Notebook on a 70-residue minibinder for an HdeA/HdeB family protein

The target is an HdeA/HdeB family protein from Roseicyclus mahoneyensis, and the sequence used may be only one domain of it. The best-known members of this family are small periplasmic chaperones that protect other proteins from acid.

Target sequence: MTRRMLLPCAAAALLPVQGLAQGADLEGMTWTEQKCAFYDRAFDDAVGKVDAKGLSAAFLAQNEAFVAGGCTEYLRICPTSAQEYRLVDILTLMTMNEGMASTFVPFGCPQ

The site combines helical residues with a short loop. Tyr85, Arg86, Asp89, Thr92, Leu93, Met96 and Asn97 lie in a helical stretch, Gly99, Met100 and Ala101 form the loop, and Ser102 and Thr103 are helical again. The surface is therefore mixed: greasy around Leu93 and Met96, charged at Arg86 and Asp89, and polar near Asn97 and Ser102.

Starting binder sequence: GRVETFVRRKGDNVVIEIYRDGVLVLKLKVPADPDNLRELMIIFRRTREIVGSEADVQKLLRQLEEAFSQ

Folding the sequences together gives this model.
Amino acid sequence: MTRRMLLPCAAAALLPVQGLAQGADLEGMTWTEQKCAFYDRAFDDAVGKVDAKGLSAAFLAQNEAFVAGGCTEYLRICPTSAQEYRLVDILTLMTMNEGMASTFVPFGCPQ
Amino acid sequence: GRVETFVRRKGDNVVIEIYRDGVLVLKLKVPADPDNLRELMIIFRRTREIVGSEADVQKLLRQLEEAFSQ
């Protein structure tokens, strides 16, 4: 009856990229910065739940820009494929589950 | 695949679980806020494959409305 719980290797992506002093950054991070860090990780996770061939380079670049700007710019990133809409919906559910407003995510389309 | 959905009110939160073929594929715990109900209904109608067939979606929407109205 020995079983090893297995956490996904998200730690590898977390360690090399987020090596900004994991032990200290939580004390120095605002709630907005914490939400942005979560969004960044959640986005990568959601990409793994859809067919990545359906994600345009423009869509991916806009999401990277949102994160790089600190997740505070009101960007209207408009999904244009079925996989992009699936990713948007999955990501919105993930952020809502963490107590974020449903309007935190940067998605929206012109009429 | 066979889809089963469970929605229950737990205090000021609603818990949603979706199983496909006996495997848990989604679990959410969200505040029982009317804005959250509205957003969830939009999402599950738009991205049906999170849930299943149209009939599965309609069942889930009824369960959500009932739980949020408690």

In the starting model, binder strand 3 and helix 1 cover this site. Leu28 on the strand sits against target Leu93 and Asn97, while the backbone of Lys29 hydrogen-bonds to Asn97. On the helix, Asn36, Glu39 and Leu40 meet target Met96, Ile43 reaches Asp89, Thr92 and Leu93, and Arg46 forms a salt bridge with Asp89. In the loop that follows, Thr47 hydrogen-bonds to Asp89 and Glu49 pairs with Arg86. Structures and outcomes alike were computed, not measured: each mutation was judged by how a structure prediction model rated its interface beside that of the parent sequence.

The first candidate carried L40H, in helix 1 of the binder. It was far less likely to bind, by the model, so the parent sequence stayed as it was. Leu40 had rested against target Met96; with His40 the model could not settle on a dependable placement, so no new contacts can be described. A likely reason is polarity, since histidine is a poorer match than leucine for a greasy methionine.

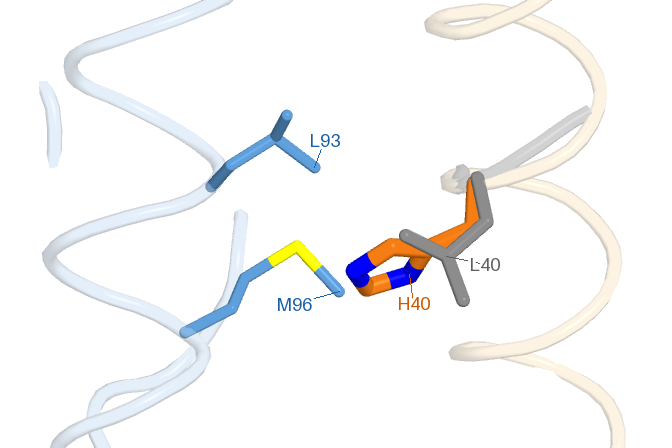
Close-up of L40H laid onto the earlier design's pose, with the old side chain gray, the new one orange, and target residues Leu93 and Met96 blue. Dashes in these pictures mark polar contacts in a single prediction; the description keeps to bonds found in a majority of the models.

The next candidate, I50A, shortened a side chain in the binder loop after helix 1. The modelled interface deteriorated greatly, and the mutation was dropped. Ile50 had made only light contact with target Asp89, Ile90 and Leu93, and with Ala50 the binder had no reliable placement. Alanine is much smaller and offers less greasy surface, but such slight contacts do not by themselves explain so large a fall.

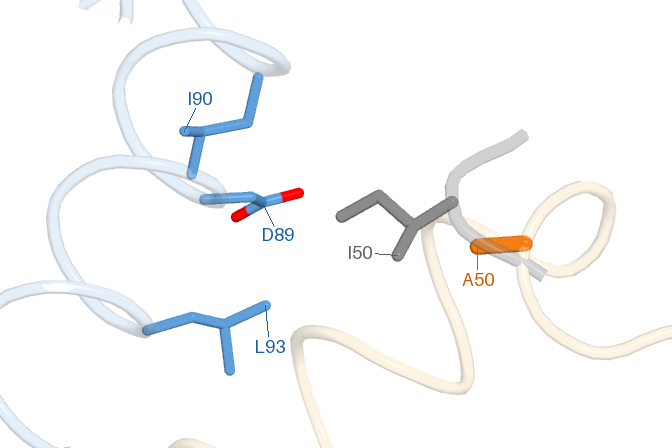
Close-up of I50A with target residues Asp89, Ile90 and Leu93.

T47K put a long, positively charged side chain at the start of the same loop. This candidate was expected to be a weaker binder, and Thr47 was kept. The threonine had touched target Arg86 and Asp89 and hydrogen-bonded to Asp89; with Lys47 the model gave no trustworthy arrangement. Repulsion between lysine and the like-charged Arg86 may have contributed, although Asp89 close by could in principle have attracted it.

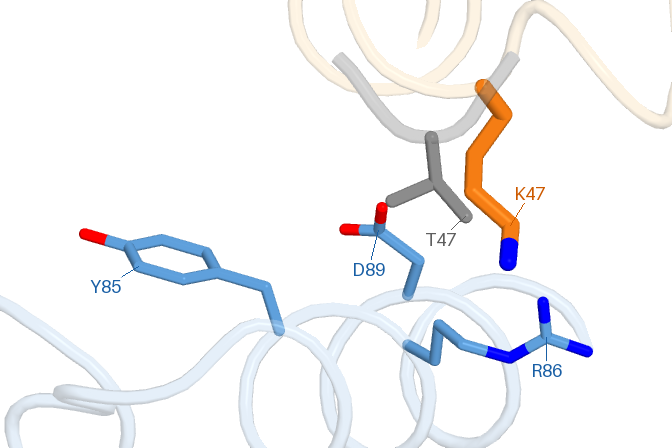
Close-up of T47K with target residues Tyr85, Arg86 and Asp89.

E49F replaced an acidic loop residue of the binder with an aromatic one. The modelled interaction became much weaker, so the parent sequence again went forward unchanged. Glu49 had packed against target Arg86 and formed a salt bridge with it. Phe49 has no charge to offer that arginine, which probably mattered, but its own contacts are unknown because the predicted placement was not dependable.

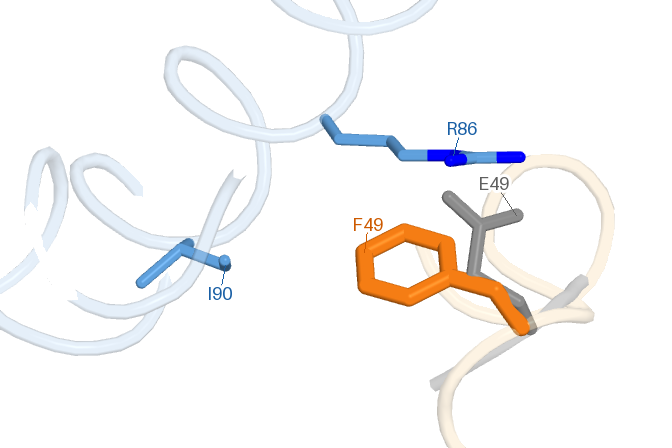
Close-up of E49F with target residues Arg86 and Ile90.

T47E returned to the first loop position, this time with a negative charge. The candidate was far more likely to bind, by the model, and became the new parent sequence. Thr47's hydrogen bond to target Asp89 was gone, but Glu47 formed a salt bridge with Arg86 while still packing against Asp89. That placed two negative charges near each other, a cost that the pairing with Arg86 appears to have outweighed. Binder Pro31, on strand 3, also gained contact with target Gly99, so the gain was not confined to the mutated residue.

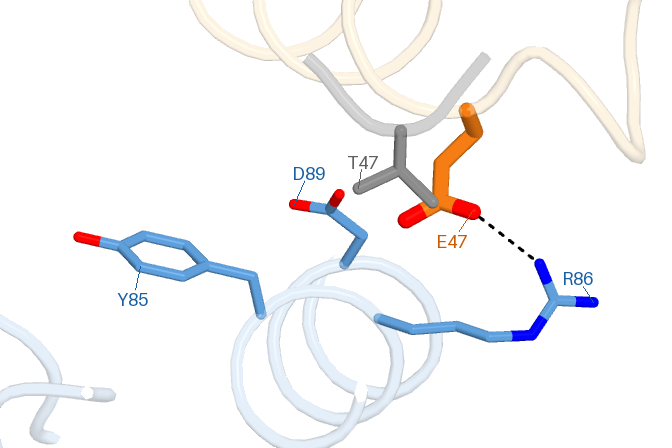
Close-up of T47E with target residues Tyr85, Arg86 and Asp89.

E47N then kept a polar side chain at this position but removed its charge. It was expected to be a weaker binder than the parent sequence, which kept Glu47. Asn47 hydrogen-bonded to target Asp89 and no longer set a like charge beside it, but the salt bridge with Arg86 disappeared. Losing that charge pairing is the simplest explanation. Binder Glu39 also lost its contact with target Ser102, which may have added to the decline.

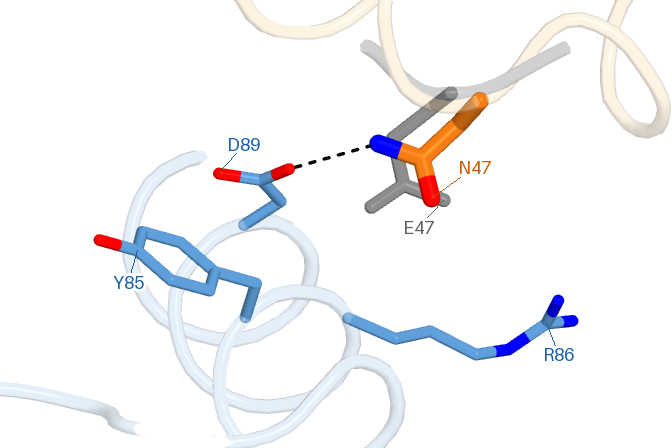
Close-up of E47N with target residues Tyr85, Arg86 and Asp89.

D33M changed a binder loop residue just ahead of helix 1. The modelled interface improved, and the mutation was carried forward alongside Glu47. Asp33 had made no steady contact with the target, whereas Met33 packed against Ala101. A longer, greasier side chain plausibly suits that small nonpolar residue. Nearby, binder Asp35 also came to rest against target Thr103, so Met33 may not account for the whole improvement by direct contact.

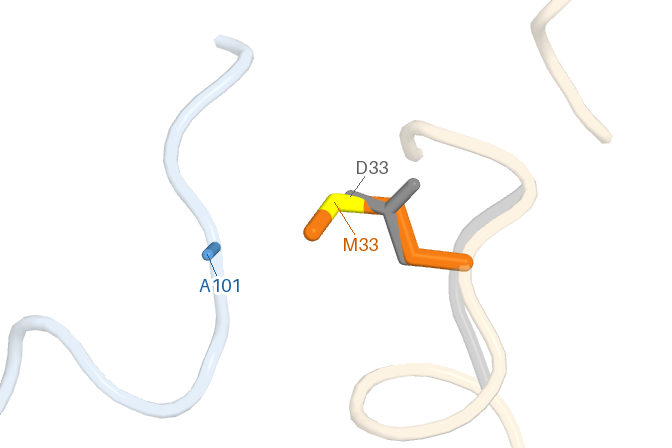
Close-up of D33M, with the old binder laid onto the new pose and target residue Ala101.

E47D kept the negative charge at position 47 on a shorter side chain. The modelled interaction grew weaker, and Glu47 was retained. Asp47 still lay close to the like-charged target Asp89, but it neither packed against that residue nor kept the salt bridge with Arg86. The shorter reach of aspartate probably explains this: the unfavourable charge remained without the favourable partner.

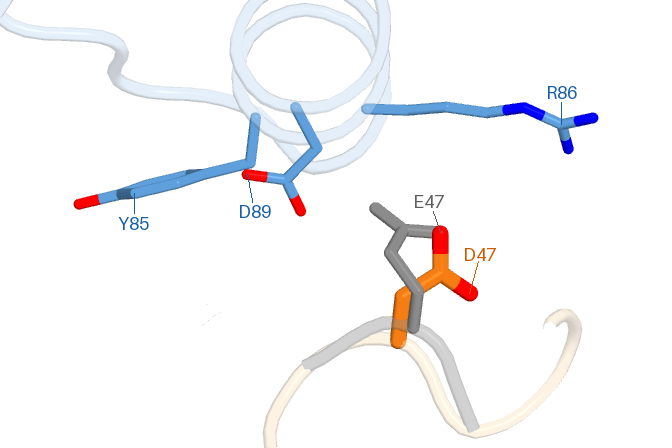
Close-up of E47D with target residues Tyr85, Arg86 and Asp89.

K27Q exchanged a charged residue for a neutral polar one on binder strand 3. The candidate was about as likely to bind as the parent sequence, by the model, and was not adopted. Lys27 had only grazed target Asn97, and Gln27 did the same. With so little contact on either side of the change, a near-neutral result is unsurprising.

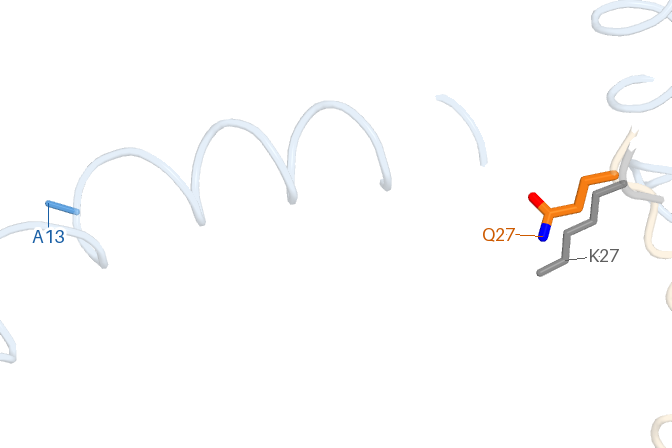
Close-up of K27Q with target residue Ala13.

D35V removed a negative charge near the start of helix 1. The modelled interface was essentially unchanged, and Asp35 stayed in the parent sequence. The backbone of residue 35 hydrogen-bonded to target Ser102 in both versions, while the side-chain packing against Thr103 was lost with valine. The retained bond does not depend on the side chain, which may be why the swap made little difference.

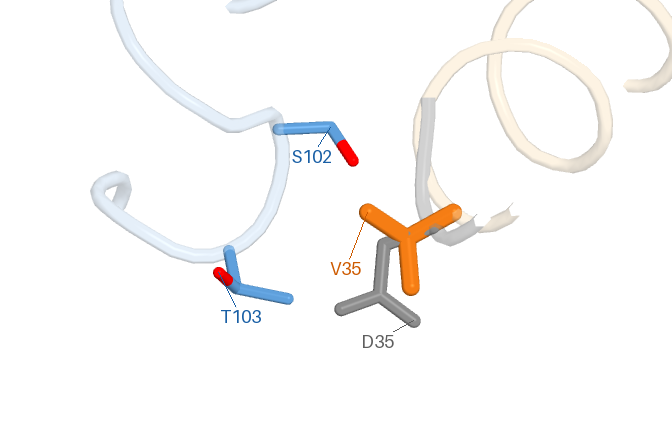
Close-up of D35V with target residues Ser102 and Thr103.

E47H tried an aromatic, polar ring at position 47. It was expected to be a weaker binder, so Glu47 remained. His47 packed against target Asp89 and hydrogen-bonded to it, yet the salt bridge with Arg86 was absent. As with asparagine, a good contact with Asp89 did not seem to make up for that loss. Binder Glu39 also moved close to the like-charged Asp89, a possible further cost.

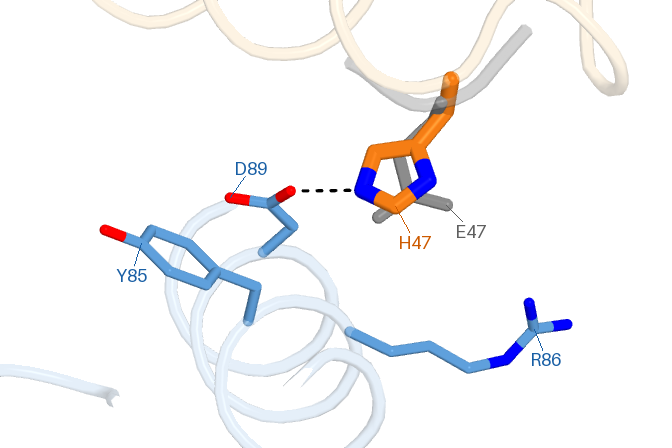
Close-up of E47H with target residues Tyr85, Arg86 and Asp89.

I43K placed a charged side chain in the middle of the helix 1 contact surface. By the model this candidate was far less likely to bind, and it was set aside. Ile43 had packed against target Asp89, Thr92 and Leu93; with Lys43 no confident placement emerged. Lysine could in principle attract Asp89, but putting its charge where a greasy side chain had met Leu93 is a plausible source of the trouble.

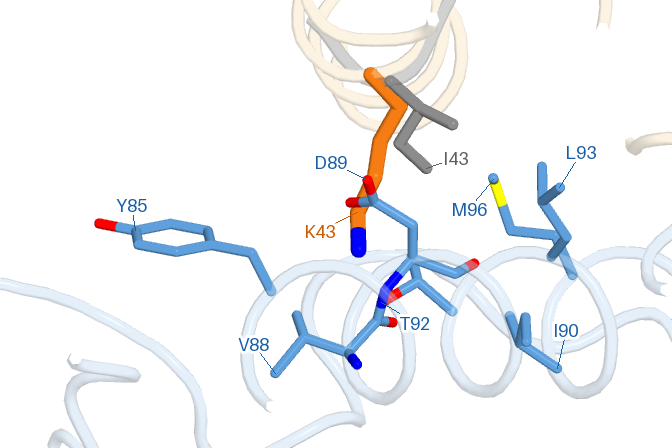
Close-up of I43K laid onto the earlier design's pose, with target residues Tyr85, Val88, Asp89, Ile90, Thr92, Leu93 and Met96.

R46F swapped a positive side chain near the end of helix 1 for an aromatic one. The modelled interface deteriorated severely, and Arg46 was kept. The arginine had packed against target Tyr85 and Asp89 and formed a salt bridge with Asp89. Phe46 made no steady contact, and the whole binder shifted in the model. Phenylalanine cannot replace the charge pairing, which probably helped to hold the original arrangement.

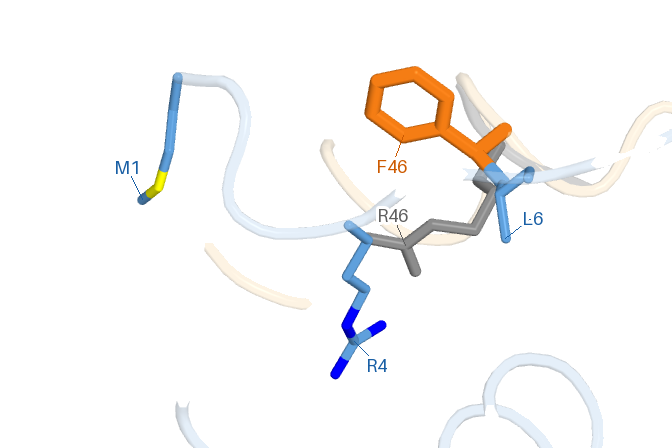
Close-up of R46F, with the old binder laid onto the new pose and target residues Met1, Arg4 and Leu6.

L40P revisited the helix position that faces target Met96. The candidate was expected to be a far weaker binder, and Leu40 stayed. As with histidine there, the model found no dependable placement to replace the leucine's packing. Proline is nonpolar, so polarity is not the issue here; its well-known tendency to disrupt helices is the more likely cause.

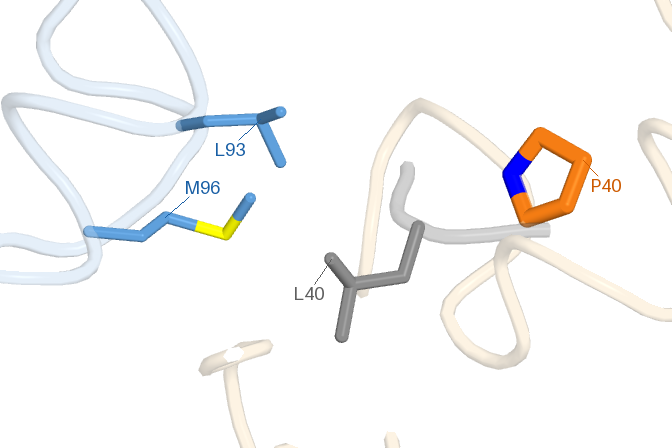
Close-up of L40P laid onto the earlier design's pose, with target residues Leu93 and Met96.

L28W enlarged a greasy side chain on binder strand 3. The modelled interaction became weaker, and Leu28 was retained. Trp28 kept the contacts with target Leu93 and Asn97 and added Met94, while binder Glu47 gained packing against Arg86. The contacts therefore do not explain the decline; tryptophan's bulk may carry a cost that they do not show.

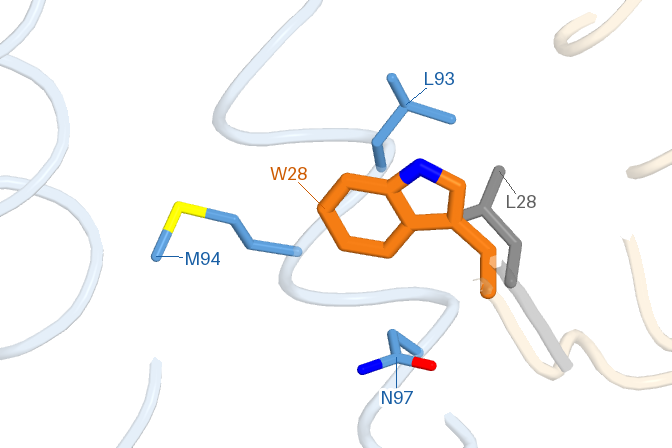
Close-up of L28W with target residues Leu93, Met94 and Asn97.

L26F introduced an aromatic ring elsewhere on the same strand. There was no real change in predicted binding, and the parent sequence went forward as before. Leu26 had no steady target contact, whereas Phe26 packed against Leu93. That extra greasy contact brought no clear benefit, and the contacts do not show why.

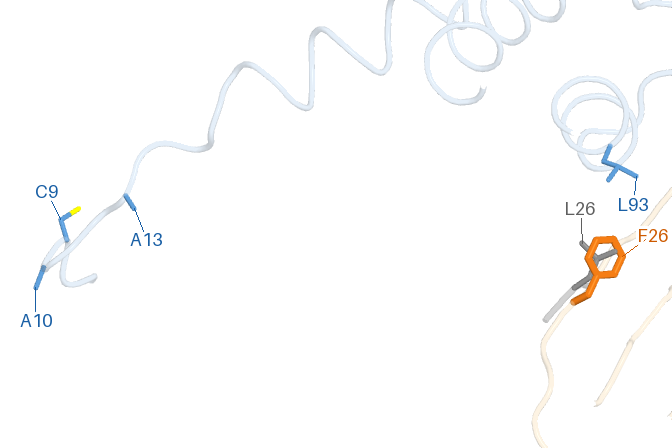
Close-up of L26F with target residues Cys9, Ala10, Ala13 and Leu93.

L28I tested a branched side chain of the same size as leucine. The candidate was about level with the parent sequence in expected binding, and Leu28 was kept. Ile28 still packed against target Asn97 but no longer against Leu93. Similar size and greasiness may explain why so little changed.

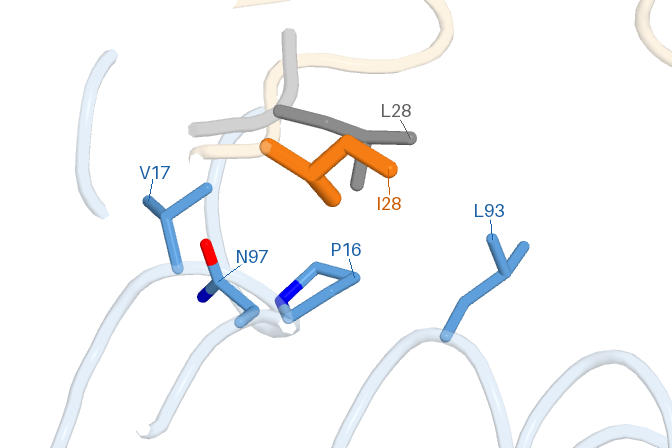
Close-up of L28I with target residues Pro16, Val17, Leu93 and Asn97.

The best design overall was the parent sequence carrying T47E and D33M, and it was far more likely to bind than the starting binder, by the model.

Final binder sequence: GRVETFVRRKGDNVVIEIYRDGVLVLKLKVPAMPDNLRELMIIFRREREIVGSEADVQKLLRQLEEAFSQ

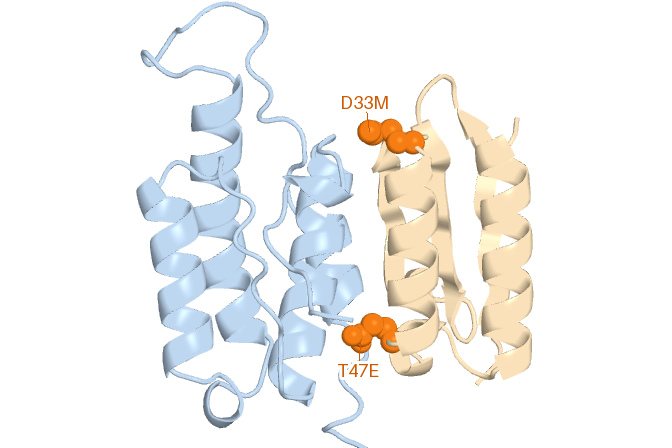
The whole final complex, with the target pale blue, the binder pale orange, and the side chains that differ from the start shown as orange spheres.

The predictions favor a binder that matches this target's greasy and charged patches separately. Against Leu93 and Met96, they favor nonpolar side chains at binder positions 28, 40 and 43. Leucine or isoleucine served about equally well at 28, while tryptophan was worse. Position 40 tolerated neither histidine nor proline, and position 43 did not accept lysine.

The charged patch calls for the opposite charges. Arg46 pairs with target Asp89, and phenylalanine was no substitute. Glu47 pairs with Arg86, and none of the other residues tried there, threonine, lysine, asparagine, aspartate or histidine, was predicted to do as well. Both negative charge and sufficient length seem to matter. Glu49 also paired with Arg86 at the start, and phenylalanine was poor there, but that was tested only before Glu47 was in place; the final interface no longer shows the Glu49 contact.

Near the loop, Met33 against Ala101 is favored over aspartate, though other contacts shifted with it. Asn36 hydrogen-bonds to Ser102 and packs against Met96 in the final model, but no replacement was tried. Positions 26, 27 and 35 tolerated the single changes made there. Ile50 is worth keeping despite its light contacts, for reasons the model leaves unclear. Above all, an added contact is not a gain in itself: the larger side chains at 26 and 28 both touched more of the target without improving the prediction.